Designing a minibinder against a DUF4174 protein

Our target is a DUF4174 domain-containing protein from Rhodobacterales: MNRLQRLTLLAALTALPLAQSVSAQEAEGQSPAPDATLSEDAAPADLSAEEAAPAFEIRDGYDVDIAEYQWTHRPVVVFADSPADPRYQEQIDELLQDIPALMTRDVVVFVDTDPKARSALRKKLRPRGFMLVLLGKDGGVKLRKPLPWSVRELSRTIDKMPMRQREIEARREG

Our starting design is a minibinder of 66 residues: QPLRYRQIGNTFYVDDLELARRVAYRYGLTLVFHLPSSNSYGLRDADGKSRVIIIETEEERRRRAQ

Co-folded model of the target and the binder:
């Protein structure tokens, strides 16, 4: 159930990004697009990445049932009024700086950039404009901020939680 | 033929998925996640900065231009 759903989402995402990682960009702001040529090198590497451990995911929060994550994850929810909001984009930049720190703390990220969709998360958390929300594993709101936070700041907040301290202690003993 | 899109800051506005793929390829953008609810994509450029591609309907583009 869970693994098949993840594979389906990953397969849909692989249809979009054949973008190569190159630092050199030709013309910014102009729109001449020569043909897009797909490289043969992309296919073998994709199969190797697909068999790796599940990667960190950022998910659309529109139809998530947040109760399904209680006791297993610490949701980080990023709200904005538009995907063009610079604070939303800055928050994503920050989250991508230290993905291992988020993963070891069982963080899952949900993003909601369309207030008109009136998602269940918006009904529950009632954001205005940009809003960063952290939920504990108990489902309680631990943090609400109207500006982006770093992974370091999020980690400090999580590490003060009693349940997190018990997790750290349990790993040390065994 | 030139493909029409608009860039405002770190955000690209395109008319459909095909153009979104070409813009991502042209600018070396790597997909990080997809938001079907807002018809947008979160991406990362070669320097690690977030970029966004928004697929607009004709109605949405008209409304933004007003």

Let's look at the site. On the binder's third strand, F33 lies against target I58, Y88 and I92, and L35 against target D60, V111 and T113. In the following loop, S37 hydrogen-bonds to target D60. The binder's fourth and fifth strands cover target P83 and reach a helix bearing Q89, D93 and L96, where binder K49 forms a salt bridge with D93.

All the structures and outcomes here are computed predictions about the interface, not measurements. Each candidate adds binder mutations to the best design so far and is compared with it.

1. We begin with L3E, Q7E, Y27I and R44E, which together are computed to be unfavorable. On the fourth strand, R44 rests against target L96, whereas E44 pairs with target R3. The other new side chains find no lasting partner. The binder shifts and its S50 loses a hydrogen bond to target D93, so the new salt bridge may not repay a weaker hold on the helix.

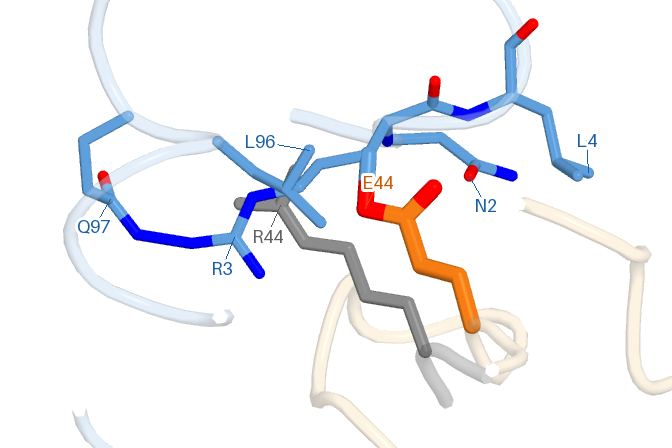
R44E near target R3 and L96, with the old side chain in gray, the new one in orange and target residues in blue. Each close-up shows one of several predicted models, with close polar atoms joined by dashes; some don't hold up in repeat predictions, and the text doesn't count them.

2. Next come L31M and A46S, and predicted affinity is essentially unchanged. M31, on the third strand, reaches target L47, where the leucine has no stable contact. Loop position 46 stays unengaged. The added nonpolar contact brings no evident benefit, and we keep the starting design.

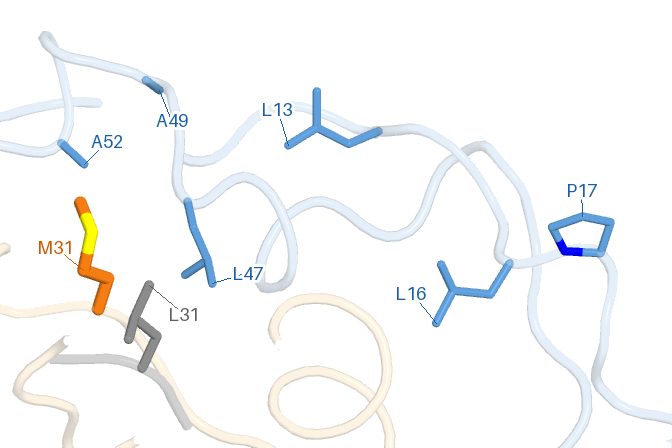
L31M with nearby target residues, including L47 and A49.

3. F33M with A46V is expected to reduce affinity sharply. The binder can no longer be placed reliably, so we can reason only from the old contacts. A46 has none that persist, while F33 sits among target I58, Y88 and I92. That hydrophobic patch probably suits a broad, rigid ring better than a flexible methionine.

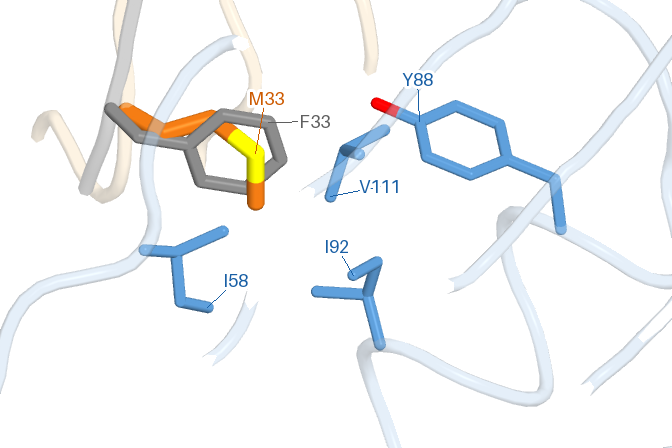
F33M laid onto the earlier pose, beside target I58, Y88, I92 and V111.

4. Now take Y5K and Q7L, near the binder's N terminus: the pair is computed to be unfavorable. Y5 lies along target Q30 and S31 and hydrogen-bonds to the Q30 backbone, but K5 only grazes target P32. L7 picks up Q30, and the binder's first helix gains contacts as the pose moves. These apparently fail to offset losing the tyrosine's interactions and, again, a hydrogen bond from binder S50 to target D93.

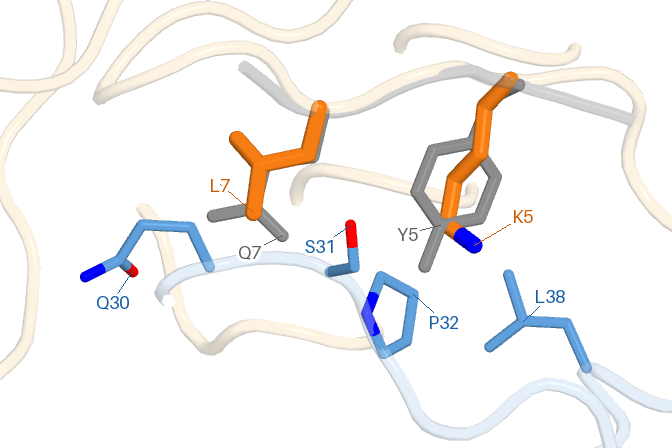
Y5K and Q7L near target Q30, S31 and P32, with the old binder laid onto the new pose.

5. This candidate combines R21E, Y25P, F33Y and G48N, and is expected to reduce affinity. E21 and P25 bring the first helix against the target loop from P44 to L47, while N48 stays peripheral. Y33 hydrogen-bonds to target Y88 but gives up I92. That loss could matter, as could the negative charge of E21 beside target D46, or the strain of a proline in a helix.

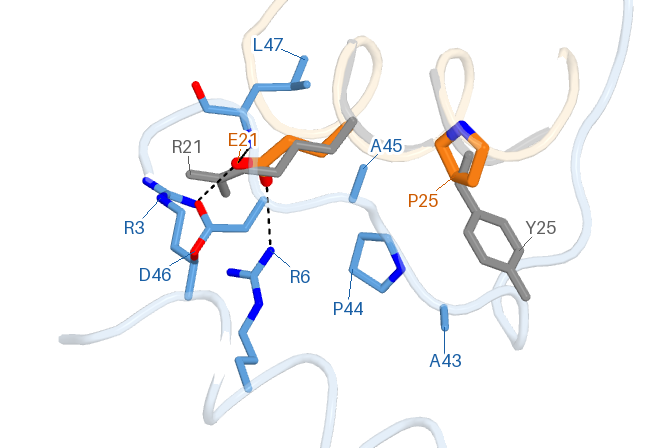
R21E and Y25P near target P44, A45, D46 and L47, with the old binder laid onto the new pose.

6. Y13A and L35V are computed to be strongly unfavorable, and no dependable pose emerges. Y13 only brushes target A84, whereas L35 fits against target D60, V111 and T113. The shorter valine may fail to fill that space, though removing the tyrosine could also disturb the binder's own sheet.

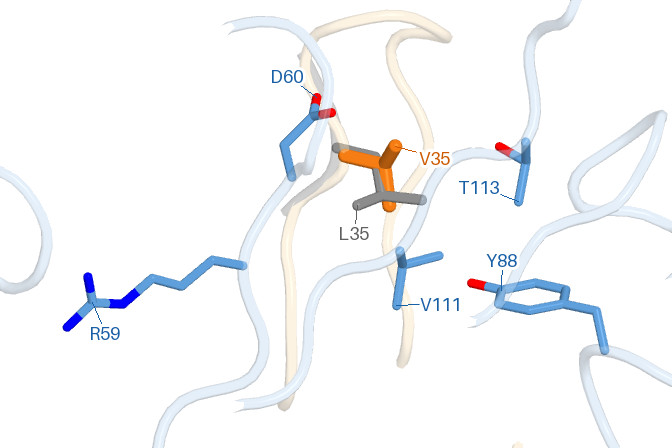
L35V laid onto the earlier pose, beside target D60, V111 and T113.

7. With L3F, L29M, L35I and S38Y, we expect a large reduction in affinity. The binder's placement is too uncertain to give new contacts. Positions 3 and 29 start with little or no contact, so suspicion falls on the other two. Isoleucine changes the branching at 35, and tyrosine may crowd the spot where S38 touches target P83 and hydrogen-bonds to T113.

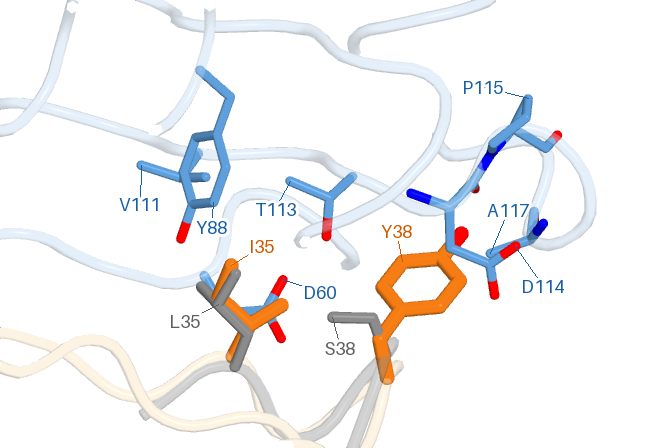
S38Y and L35I laid onto the earlier pose, near target D60, V111, T113 and D114.

8. G42N and S50T are expected to enhance affinity. On the fourth strand, where glycine offers no side chain, N42 leans on target Y88 and hydrogen-bonds to it. On the fifth, T50 preserves serine's hydrogen bonds to target D93 and adds contact with Q89, plausibly through its extra methyl group. As the pose adjusts, binder T11 meets target A84 and binder F33 leaves Y88. Either mutation could supply the gain, and we carry both forward.

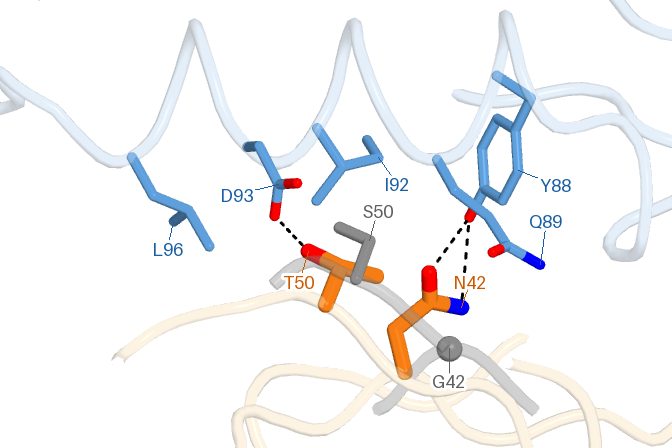
S50T and G42N with target Y88, Q89 and D93.

9. Y13M paired with S37V is computed to be highly unfavorable. Position 13 loses only a glancing contact with target A84. V37 still touches target Y62 and reaches D114, but serine's backbone and side-chain hydrogen bonds to target D60 are gone. That is the likelier cause, since valine has no hydroxyl to offer a carboxylate.

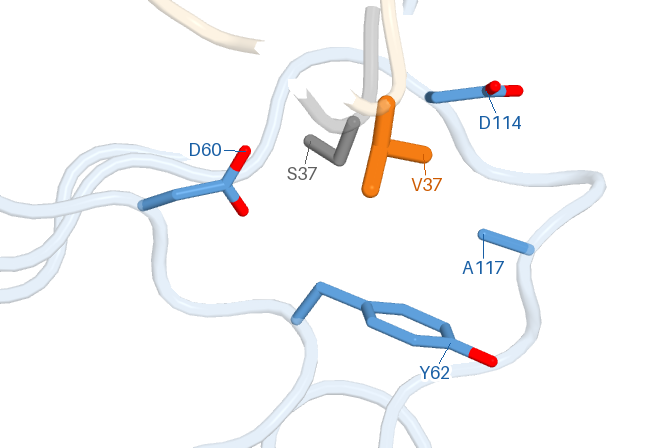
S37V with target D60, Y62 and D114.

10. In the first helix, L17M and Y25W are computed to be roughly neutral. In the best design so far, L17 touches target L47 and Y25 touches target P44. Neither replacement holds a contact, which suggests these interactions contribute little. We adopt neither mutation.

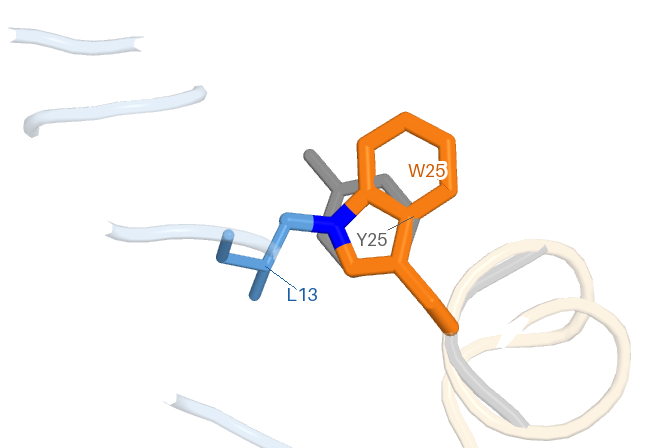
Y25W near target L13, with the old binder laid onto the new pose.

11. For L31Y with S38V, the computed effect is favorable. L31 by now touches target L47, and the larger tyrosine extends to A49 as well. V38 keeps serine's contact with target P83 and trades a hydrogen bond to T113 for packing against D114. Fuller surface coverage at either position may explain the gain. Both mutations join the best design so far.

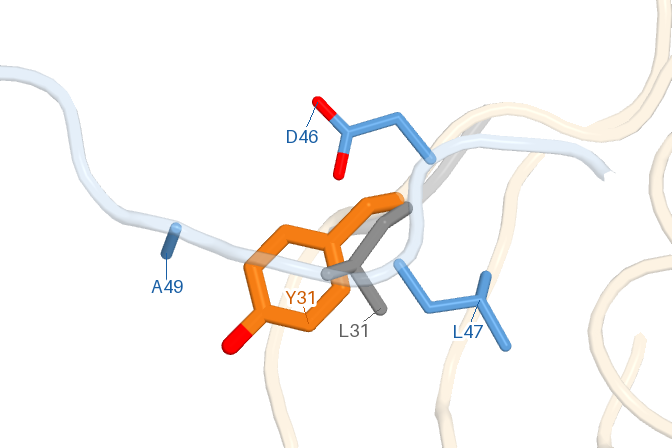
L31Y near target D46, L47 and A49, with the old binder laid onto the new pose.

12. The loop mutations D16S and G28R leave expected affinity about where it is. Neither position engages the target consistently, before or after. The pose moves and binder R6 loses a salt bridge to target D35, hinting that this pairing is dispensable. We leave both mutations behind.

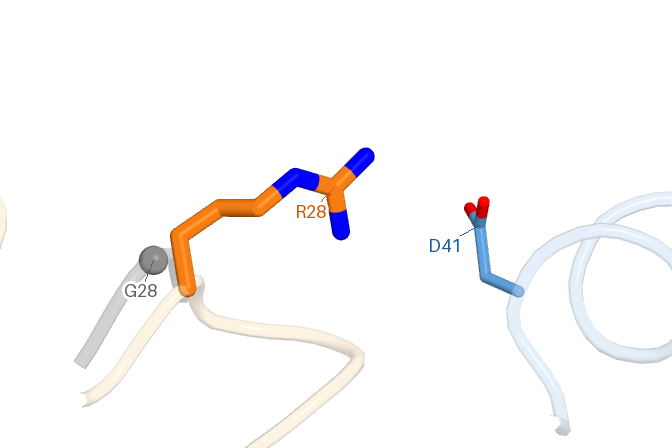
G28R with target D41.

13. P36A and V38Y, on either side of binder S37, are expected to reduce affinity greatly. A36 replaces proline's packing on target D60 with a backbone hydrogen bond, and Y38 touches target P83 and D114 just as valine does. The binder shifts, and its R21 leaves target A45. These contacts hardly explain so large a penalty; perhaps the loop needs proline's rigidity, or has too little room for tyrosine.

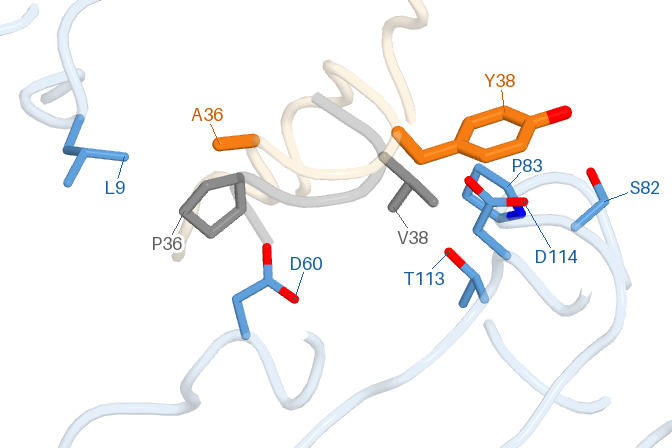
V38Y and P36A with target D60, P83 and D114.

14. Now consider L3F, Y31R, L35I and Y41H, a set computed to be very unfavorable. F3, I35 and H41 all retain their predecessors' partners. R31 loses target A49 but adds a hydrogen bond to the backbone of target L47, and binder R63 moves away from the like-charged target K116. The contacts offer no clear explanation. One possibility is that isoleucine at 35 touches the same residues as leucine but fits them less well.

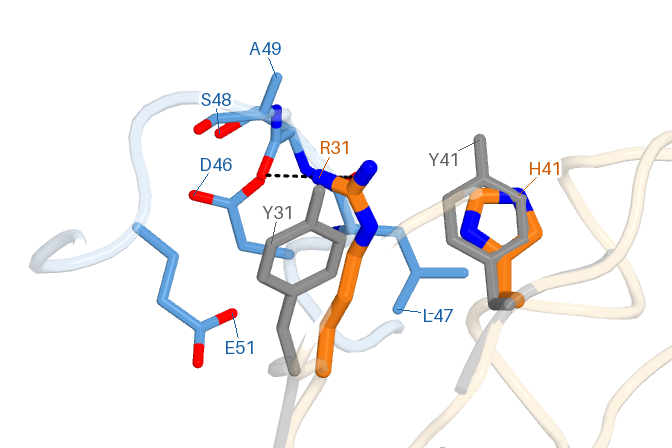
Y31R and Y41H with target D46, L47, S48 and A49.

15. R6E, L19A, S40A and R44Q together are expected to enhance affinity. On the fourth strand, A40 and Q44 maintain contact with target P83 and L96, respectively. E6 and A19 make no lasting contacts, and the binder's N-terminal stretch loses backbone hydrogen bonds to target A36 and L38. So the gain is not evident from the contacts. Alanine may suit the nonpolar proline ring, or less positive charge may help, but we cannot separate these ideas. All four mutations go forward.

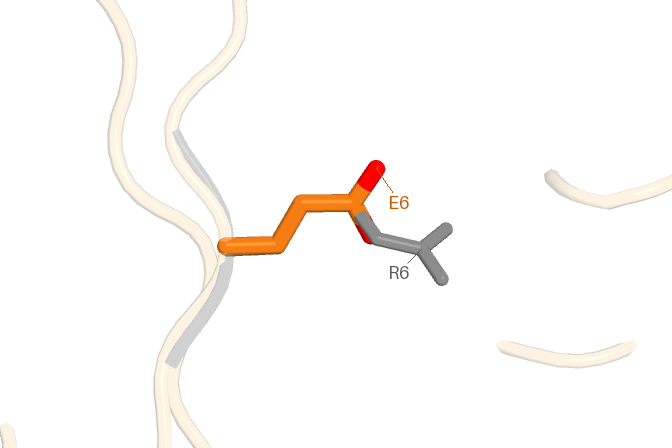
R6E, with the old binder laid onto the new pose and no target residue close enough to draw.

16. A steep reduction in affinity is predicted for A20R, V32A, L35M and A40E. No trustworthy pose is available. A20 only skims target L47, but the others occupy the main binding face: V32 on target L96, L35 on D60 and V111, and A40 on P83. Shrinking the first, reshaping the second or pressing a charge against the proline could each be costly.

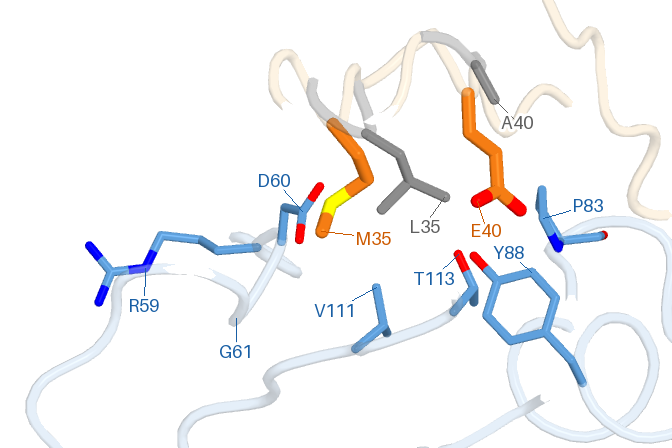
L35M and A40E laid onto the earlier pose, near target D60, P83 and V111.

17. T11L with R21K is computed to be unfavorable. On the second strand, L11 still touches target A84 but cannot make threonine's hydrogen bond to Q89, although binder N10 picks up that partner. K21 lacks arginine's contacts with target P44, A45 and L47. In the shifted pose, binder Y31 and Y41 also leave L47, and binder A40 leaves target P83. New contacts with target L9 and V111 seem insufficient to compensate.

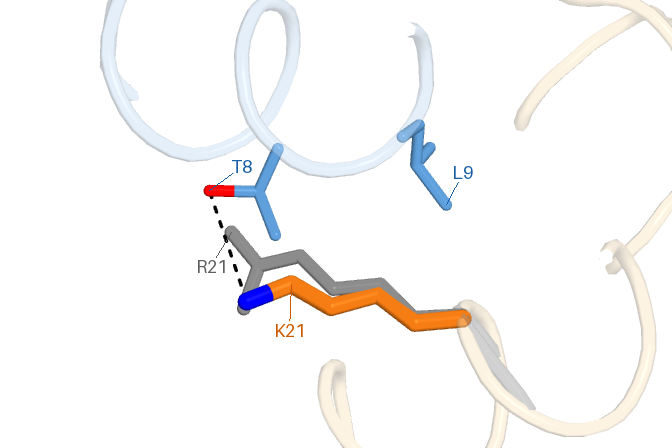
R21K near target T8 and L9, with the old binder laid onto the new pose.

The best design overall is candidate 15: QPLRYEQIGNTFYVDDLEAARRVAYRYGLTYVFHLPSVNAYNLQDADGKTRVIIIETEEERRRRAQ

It carries R6E, L19A, L31Y, S38V, S40A, G42N, R44Q and S50T. Its interface is modelled with confidence, and it is computed to be far more favorable than the starting design.

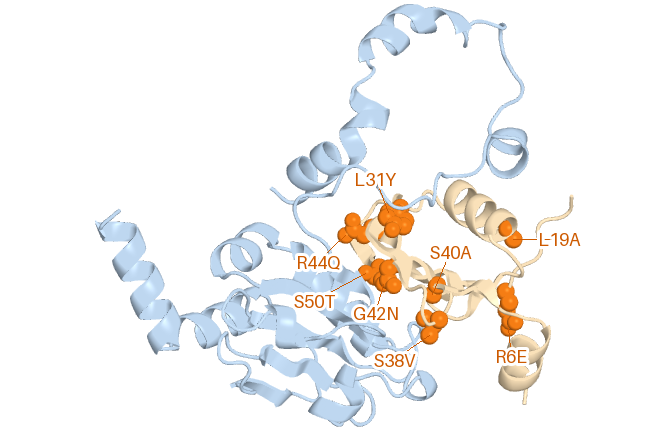
The final complex, with the target in pale blue, the binder in pale orange and side chains that differ from the start as orange spheres.

So what does this target want? The predictions favor a binder sheet with closely fitting hydrophobic side chains: phenylalanine at 33 against target I58 and I92, leucine at 35 against target D60 and V111, and valine at 32 against target L96. Around target P83 they favor compact nonpolar residues, with binder V38 and A40 alongside V52 and I54.

They also favor well-placed polar partners: binder S37 for target D60, N42 for Y88, T11 for Q89, and T50 and K49 for D93. At the edge, binder R21, Y31 and Y41 cover target L47, while the N-terminal contacts appear expendable in the final pose.

The predictions argue against removing the hydroxyl at binder position 37, replacing F33, or putting tyrosine at 38 or glutamate at 40. Every candidate that replaces L35, even with valine, isoleucine or methionine, is computed to be strongly unfavorable. Because mutations always arrive in company, these assignments remain inferences. Taken together, they favor preserving the shape and hydrogen bonds of binder residues 33 to 37 and making modest changes around them.